The target was a bacterial MerR family transcriptional regulator.

Target sequence: MRIGELSKKTGLSVDALRFYEKSGLIKGPSRTEAGYREYSEEAVAALEFISHCRSLDIPIPEIKKLLRVRSGSAKSCREANQVIDEQLDNLRSRIKELKKLEKNLAQLRSVCNQELDPKDCAIIQSLQG

Starting minibinder sequence: GSRAERLLAEFDALYRAVRENDLSRAEEKAIFSRMLYLSDELGPEADTEELLKKMKYVVERVD

This is the structural model for those sequences.
């Protein structure tokens, strides 16, 4: 599979694919008999795996750990469980902060329910403190 | 300075621009493309852990 086709299939930019090759996360392409550069089926599968991990916002260093489990280099799924647990903790913390922000905005919105003179706007007065 | 020093200085300036500014995704993609070009021009010997970390930071923002 050539790099442009692989980019469309994975949703990763050509530059991101070149970076994953450069950083050693995937094997680089080989040349066909026609002289084209093509990625192996193994490299395509690794990139699809990487793309799915990135869609879950998993950082690249943690994807390296998942790749070791996927390849069978790890003795157990413990490393993969730890990566997912850490990502879940991060997401839950972000959700908590977003819920706090939502509550604050809802409270601000509740103080103004009329079209008033701007100097009397309760939302603006509340933000001024 | 040497050509390598100038390329690395540009690379670091691009990295700082992403770190220190609220850039659009299109701007960050263009910066990453340039950073990747500069790393290729510097050669594989310059692909230190530090340089790759900076590139990882930017690619994670645009990917």
């Amino acid at each position: 599979m050539r790099i442009g086709e692989l980019s469309k299939k994975t949703g990763l930019s050509v530059d991101a694919l070149r970076f994953y090759e450069k950083s050693g996360l995937i094997k680089g392409p080989s040349r066909t008999e026609a002289g084209y550069r093509e990625y192996s089926e193994e490299a395509v599968a690794a990139l699809e795996f990487i793309s799915h991990c990135r869609s879950l916002d998993i950082p690249i260093p943690e994807i390296k750990k998942l790749l070791r489990v996927r390849s069978g280099s790890a003795k157990s799924c413990r490393e993969a469980n730890q990566v997912i647990d850490e990502q879940l903790d991060n997401l839950r913390s972000r959700i908590k902060e977003l819920k706090k922000l939502e509550k604050n905005l809802a409270q601000l919105r509740s103080v103004c329910n009329q079209e008033l003179d701007p100097k009397d706007c309760a939302i603006i007065q509340s933000l001024q403190g | 300075g040497s050509r390598a020093e100038r390329l690395l200085a540009e690379f670091d300036a691009l990295y700082r621009a992403v770190r220190e500014n609220d850039l659009s995704r299109a701007e960050e993609k263009a910066i990453f493309s340039r950073m990747l070009y500069l790393s290729d021009e510097l050669g594989p010997e310059a692909d230190t852990e530090e340089l790759l970390k900076k590139m990882k930071y930017v690619v994670e923002r645009v990917d």

Every structure described here, and every gain, loss or lack of change in binding, was computed rather than measured.

The first step put threonine in place of the binder's Val59, which lay against the target's Ala16 and Phe19. Relative to the starting design, the first reference, this was predicted to be highly detrimental to binding. The variant could not be placed on the target reliably. Threonine is about the size of valine, so the likely cause was a hydroxyl introduced into a nonpolar contact.

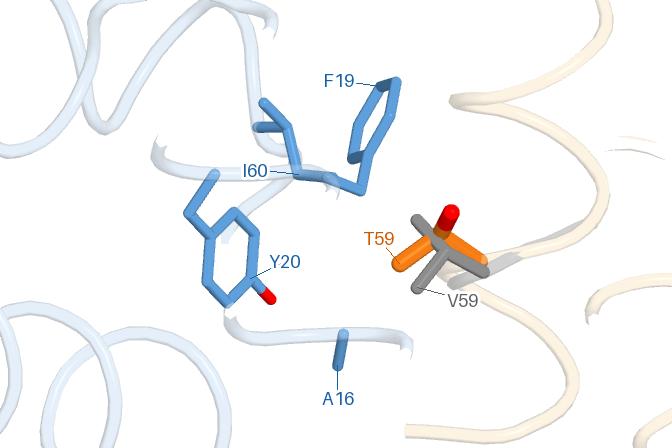
Threonine (orange) in place of Val59 (gray), with the target's Ala16, Phe19, Tyr20 and Ile60 in blue. Dashes in these pictures mark polar contacts in a single prediction; the discussion ignores those that don't recur across predictions.

The second step combined glutamine in place of Leu36, serine in place of Lys56 and tyrosine in place of Glu60. On the target, Leu36 had touched Asp15 and Arg18, Lys56 had touched Phe19 and Ile60, and Glu60 had met Pro59 and hydrogen-bonded with Arg54 and the Ile60 backbone. The variant's predicted binding fell far below the reference's. No dependable complex emerged, and the loss could not be assigned to one replacement.

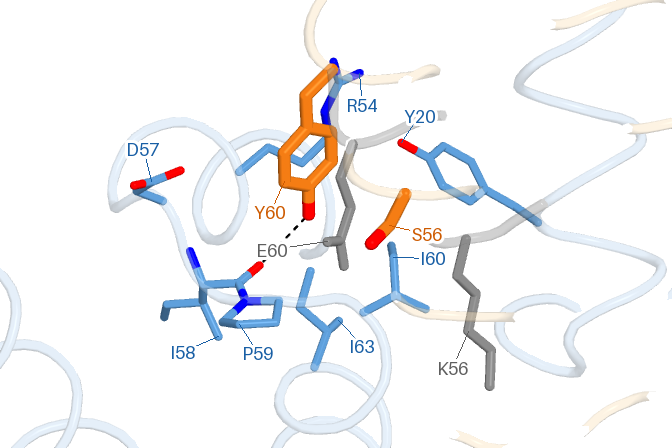
Tyrosine in place of Glu60 and serine in place of Lys56, near the target's Arg54, Pro59 and Ile60.

Next came alanine in place of Lys56, isoleucine in place of Val62 and glutamine in place of Asp63. Lys56 had sat near the target's like-charged Lys64, Val62 had no steady partner, and Asp63 had hydrogen-bonded to the target's Tyr20. Per the model, the combination probably raised affinity, and it became the reference. Ala56 still touched the target's Phe19 and Ile60, Ile62 made no lasting contact, and Gln63 bonded to both Tyr20 and Arg54. The binder's Leu52 also reached the target's Ser23. Relief of charge repulsion was a plausible contributor, though it was not tested alone.

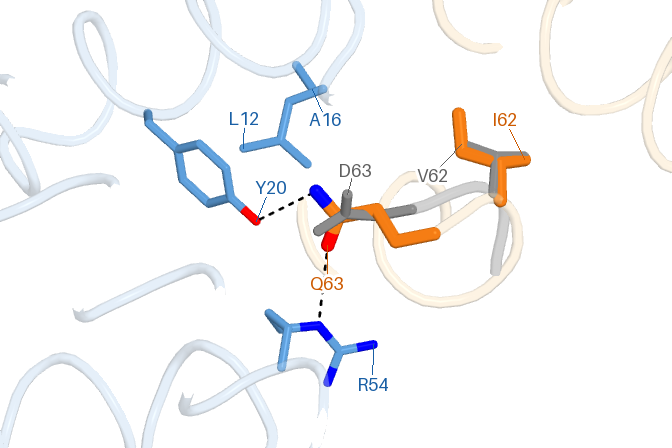
Glutamine in place of Asp63 and isoleucine in place of Val62, near the target's Tyr20 and Arg54.

The fourth step put lysine in place of Met55, which rested on the target's Phe19. This was likely to be very harmful to binding relative to the reference. The model found no convincing arrangement, perhaps because a charged group was poorly tolerated where methionine had covered the ring.

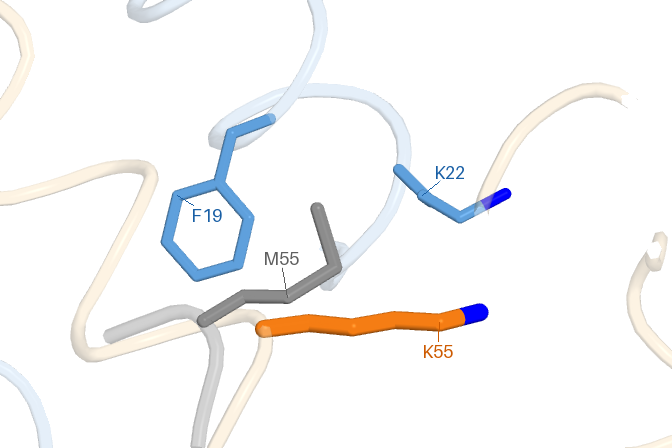
Lysine in place of Met55, overlaid on the reference's pose, with the target's Phe19 and Lys22.

Phenylalanine in place of Met55 altered the same contact with the target's Phe19. In predicted binding, this variant greatly underperformed the reference. The new ring touched Phe19 and Lys22, but the binder's Leu52, Ala56 and Val59 lost contact with the target's Lys22, Phe19 and Ala16, respectively. Although other contacts formed, the rigid ring seemed to unsettle packing that flexible methionine had allowed.

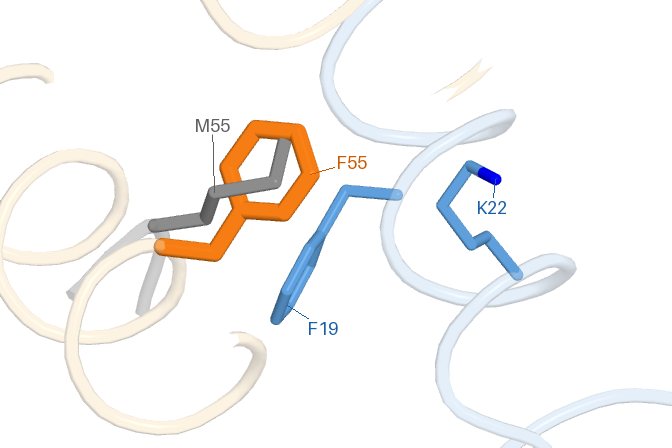
Phenylalanine in place of Met55, beside the target's Phe19 and Lys22.

The sixth step put arginine in place of Gln63, the hydrogen-bond partner of the target's Tyr20 and Arg54. According to the model, this probably lowered affinity. Arginine formed a salt bridge with the target's Asp57, but it lost both hydrogen bonds and brought positive charge near Arg54, costs that apparently outweighed the new pairing.

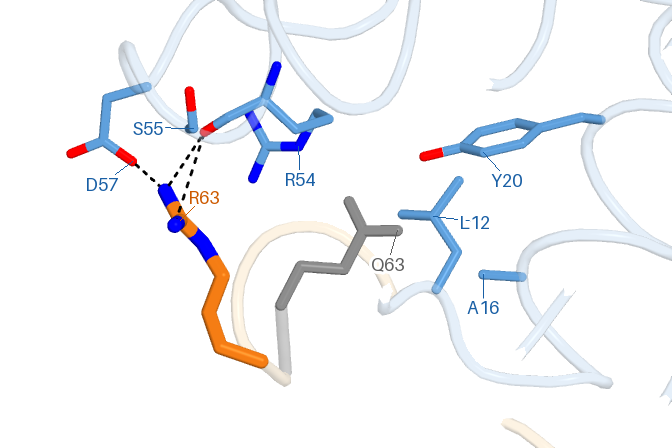
Arginine in place of Gln63, with the target's Tyr20, Arg54 and Asp57.

Lysine then went in place of Leu36, which in the reference lay against the target's Asp15, Arg18 and Lys22. The replacement was expected to be severely detrimental to binding. No reliable complex was obtained. Lysine might have paired with Asp15, but lost packing and repulsion from the two basic neighbors probably mattered more.

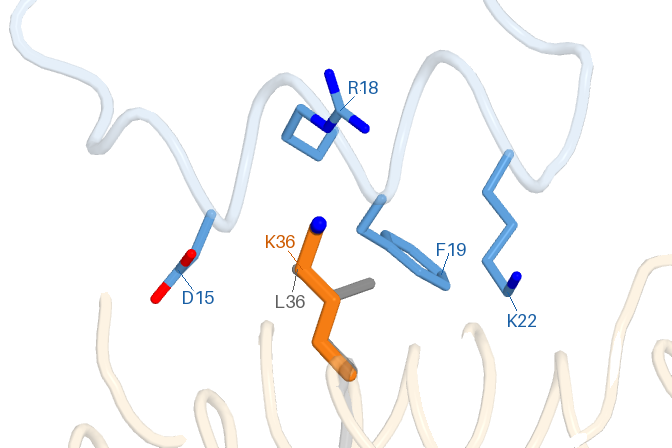
Lysine in place of Leu36, overlaid on the reference's pose, with the target's Asp15, Arg18 and Lys22.

The eighth step put alanine in place of Leu36, amid those same three target residues. The variant's modelled binding trailed the reference's. Alanine reached only Asp15, and the binder's Leu52 and Val59 also lost contacts, although Gln63 gained some. A methyl group was probably too short, since even charged side chains have carbon stems that a leucine can cover.

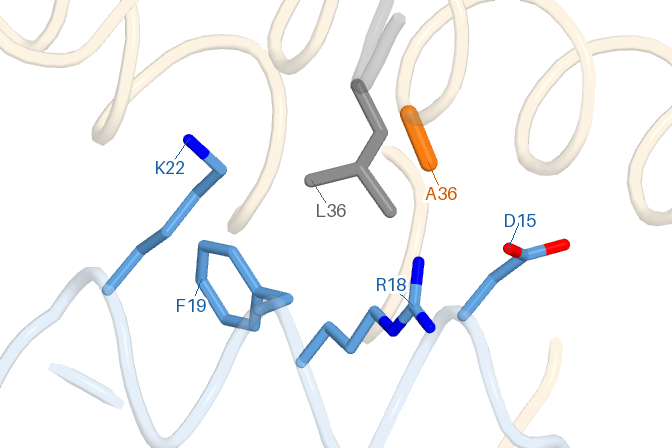
Alanine in place of Leu36, facing the target's Asp15, Arg18, Phe19 and Lys22.

The ninth step joined tyrosine in place of Phe32, tyrosine in place of Val59 and histidine in place of Glu60. On the target, Phe32 had touched Asp15 and Phe19, Val59 had touched Ala16 and Phe19, and Glu60 had engaged Arg54, Pro59 and Ile60. Per the model, affinity probably dropped sharply. The binder's placement became uncertain, so crowding near Phe19 and lost hydrogen bonds could not be separated as causes.

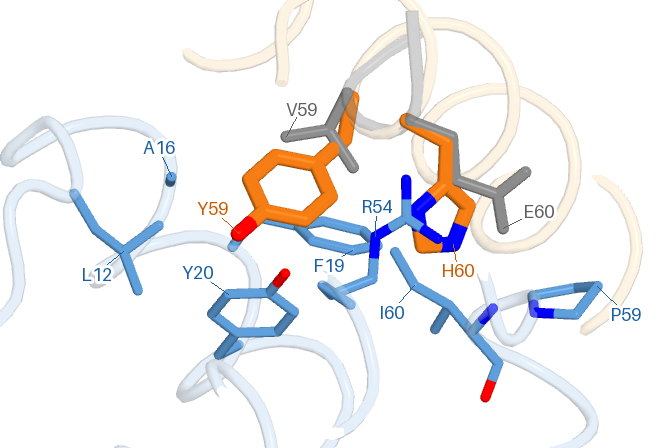
Tyrosine in place of Val59 and histidine in place of Glu60, overlaid on the reference's pose, with the target's Phe19, Arg54 and Ile60.

Aspartate in place of Gln63 then restored the starting residue opposite the target's Tyr20 and Arg54. This was predicted to be neutral for binding, and the reference kept glutamine. Aspartate hydrogen-bonded to Tyr20 and formed a salt bridge with Arg54. Since either residue served, the third step's gain more likely came from its other replacements, of which only Ala56 touched the target.

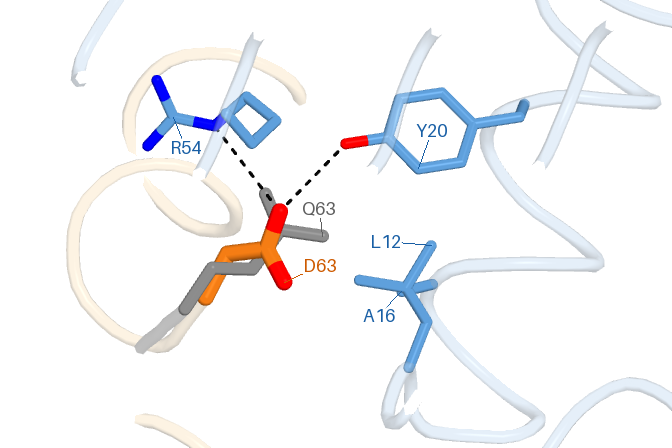
Aspartate in place of Gln63, with the target's Tyr20 and Arg54.

The eleventh step put tryptophan in place of Leu36, against the target's Asp15, Arg18 and Lys22. The variant was predicted to bind less well than the reference. Tryptophan touched Arg18, Phe19 and Lys22, and some packing appeared elsewhere, but the binder's Ser33 lost its hydrogen bond to Asp15 and its Asp40 lost a salt bridge to Lys22. The bulky ring may have pushed these polar pairs apart.

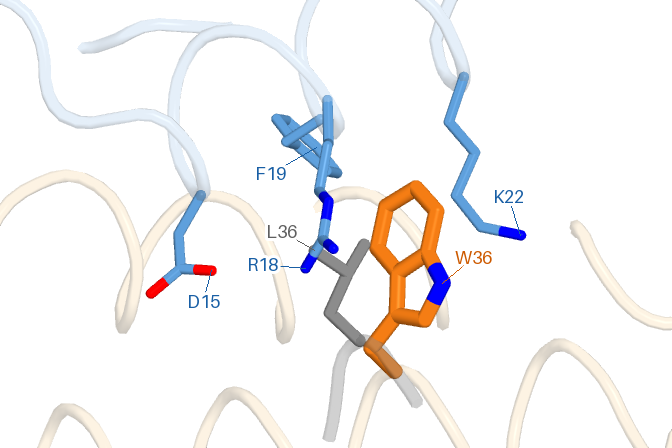
Tryptophan in place of Leu36, among the target's Asp15, Arg18, Phe19 and Lys22.

The twelfth step brought asparagine in place of Ser39, glutamate in place of Asp47 and aspartate in place of Gln63. Ser39 and Asp47 had held the target's Lys22 by a hydrogen bond and a salt bridge, while Gln63 had bonded to its Tyr20 and Arg54. The model indicated a probable fall in affinity. Glu47 kept the salt bridge, but Asn39 only grazed Lys22, and Asp63 now lay against the target's Leu12. Because aspartate alone had been neutral, the lost Ser39 bond was a reasonable, unproven suspect.

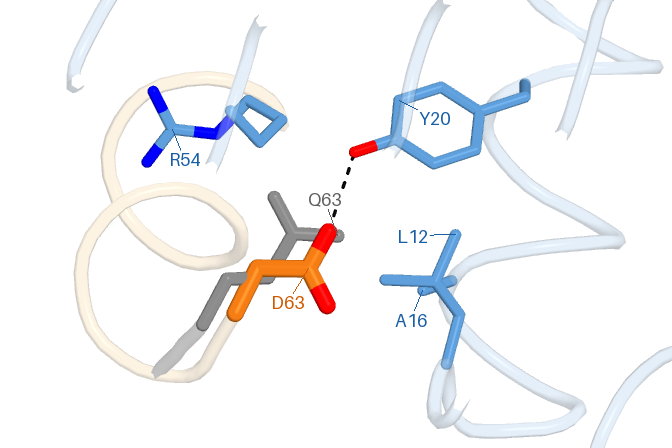
Aspartate in place of Gln63, with the target's Leu12, Ala16, Tyr20 and Arg54.

Glutamate in place of Asp47 was next combined with methionine in place of Leu52 and glutamate in place of Ala56. On the target, Asp47 had paired with Lys22, Leu52 had touched Lys22 and Ser23, and Ala56 had touched Phe19 and Ile60. The set was predicted to be neutral for binding and was not carried forward. Those contacts persisted, while Met52 added the target's Phe19, and Glu56 added its Pro61 and a salt bridge to its Lys64. The binder's Glu60 lost packing against the target's Arg54, but the contacts did not clearly explain why the additions brought no gain.

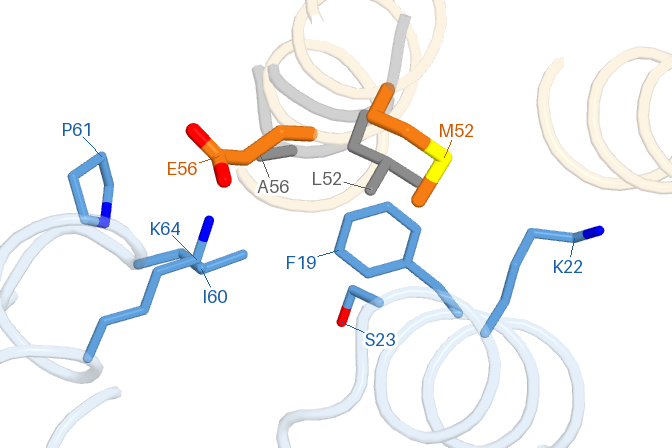
Glutamate in place of Ala56 and methionine in place of Leu52, with the target's Phe19, Ser23, Pro61 and Lys64.

The fourteenth step put asparagine in place of Leu36, the neighbor of the target's Asp15, Arg18 and Lys22. This variant underperformed the reference in computed binding. Asparagine hydrogen-bonded to the Asp15 backbone, but leucine's packing disappeared, as did the salt bridge from the binder's Asp47 to Lys22. The new bond was apparently poor compensation.

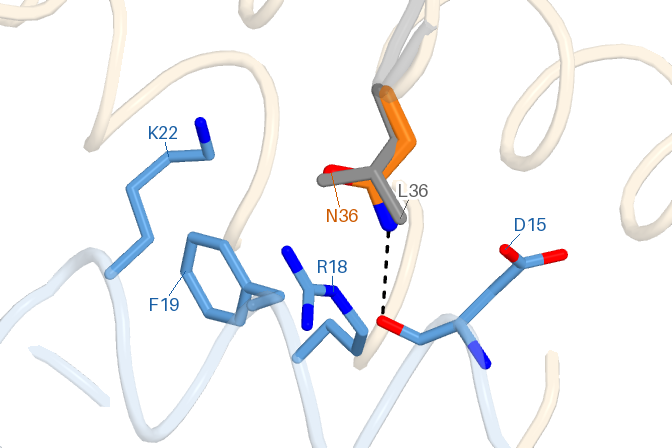
Asparagine in place of Leu36, beside the target's Asp15, Arg18 and Lys22.

The fifteenth step combined glutamine in place of Leu36, aspartate in place of Ser39 and tryptophan in place of Gln63. On the target, Leu36 had covered Asp15, Arg18 and Lys22, Ser39 had bonded to Lys22, and Gln63 to Tyr20 and Arg54. Per the model, these replacements probably reduced affinity. Gln36 bonded to the Asp15 backbone, Asp39 gained a salt bridge to Lys22 as the binder's Asp47 lost its own, and Trp63 lay on the target's Leu12, Ser13 and Ala16. Lost packing at position 36 and lost bonds at 63 could both have contributed.

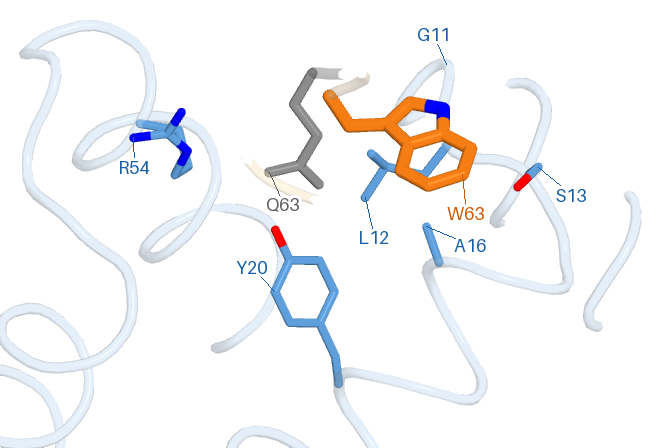
Tryptophan in place of Gln63, near the target's Leu12, Ser13 and Ala16.

Leucine then went in place of Val59, which touched the target's Ala16 and Phe19. This was predicted to benefit binding, and the variant became the reference. Leucine kept both contacts and extended to the target's Tyr20 and Ile60, while the binder's Lys53 met the target's Pro61. A slightly longer, wholly nonpolar side chain probably filled this hydrophobic patch more completely.

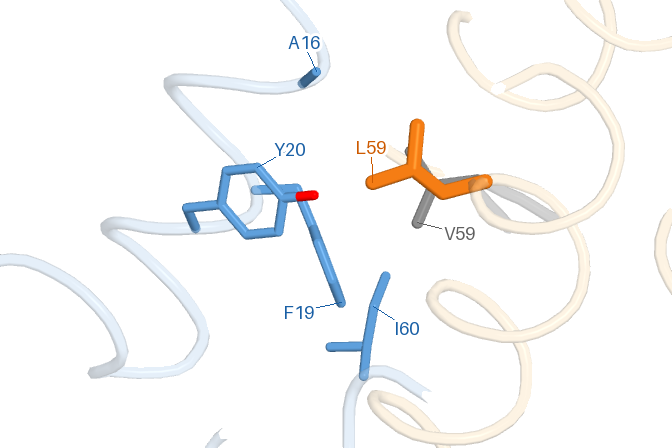
Leucine in place of Val59, with the target's Ala16, Phe19, Tyr20 and Ile60.

The seventeenth step brought valine in place of Leu52, methionine in place of Glu60 and arginine in place of Gln63. On the target, Leu52 had touched Lys22 and Ser23, Glu60 had bonded with Arg54 and the Ile60 backbone, and Gln63 with Tyr20 and Arg54. Predicted binding fell far short of the reference's. Val52 touched only the target's Phe19, Met60 kept its packing without the hydrogen bonds, and Arg63 again paired with the target's Asp57 while lying near Arg54. Arginine alone had been unfavorable earlier, and the other replacements may have deepened the loss.

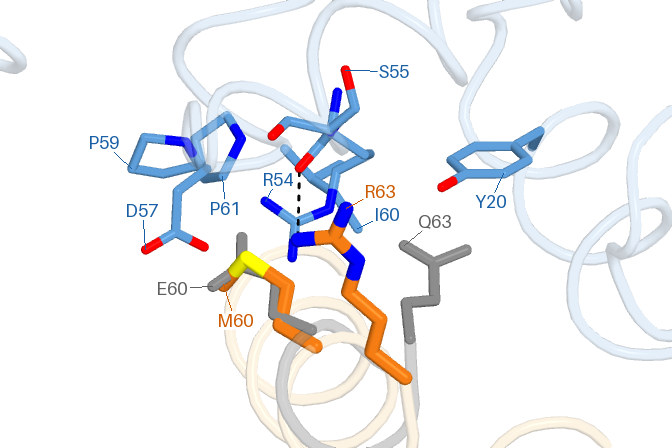
Methionine in place of Glu60 and arginine in place of Gln63, with the target's Arg54, Asp57, Pro59 and Ile60.

The eighteenth step put methionine in place of Leu52, which lay on the target's Lys22 and Ser23. According to the model, affinity was probably unchanged, and the reference kept leucine. Methionine made the same contacts, suggesting that either side chain fitted. Elsewhere, the binder's Leu36 reached the target's Phe19, and the binder's Ser39 lost its hydrogen bond to Lys22.

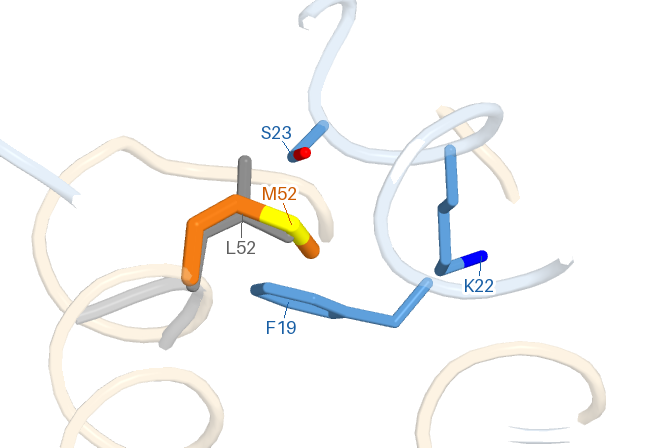
Methionine in place of Leu52, beside the target's Phe19, Lys22 and Ser23.

The best design overall came from the sixteenth step and was predicted to bind far better than the start. It carried alanine in place of Lys56, leucine in place of Val59, isoleucine in place of Val62 and glutamine in place of Asp63.

Final sequence: GSRAERLLAEFDALYRAVRENDLSRAEEKAIFSRMLYLSDELGPEADTEELLKKMAYVLERIQ

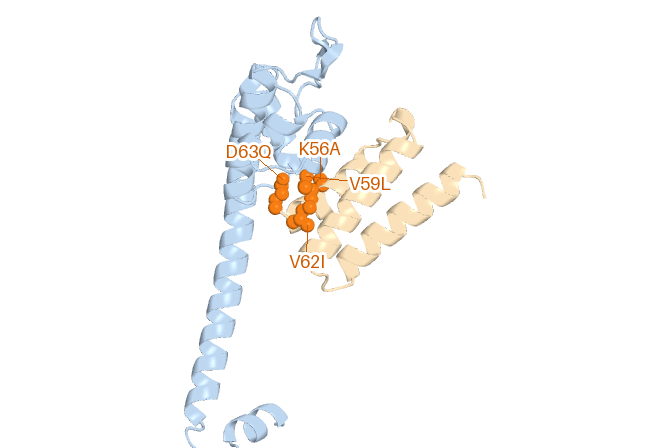
The whole final complex, with the target pale blue, the binder pale orange and side chains that differ from the start as orange spheres.

The predictions favored a binder that surrounded the target's Phe19 with well-fitted nonpolar side chains, supplied here by Phe32, Met55, Ala56 and Leu59. At binder position 59, leucine surpassed valine, while polar threonine fared very poorly. Position 55 strongly preferred methionine to lysine or phenylalanine, and position 36 preferred leucine to every smaller, larger, polar or charged alternative tried. Position 52 accepted leucine or methionine. Alanine or glutamate appeared suitable at 56, near the target's Lys64, though that evidence came only from combined replacements.

Around this core, the favored designs kept polar partners for the target: Ser33 for its Asp15, Asp40 for its Arg18 and Lys22, and Ser39 and Asp47 for its Lys22. The binder's Glu60 bonded to the target's Ile60 backbone, and glutamine or aspartate at 63 suited the target's Tyr20 and Arg54. The predictions argued against placing positive charge near the target's basic residues, adding bulky rings beside its Phe19, or trading close nonpolar packing for an isolated hydrogen bond.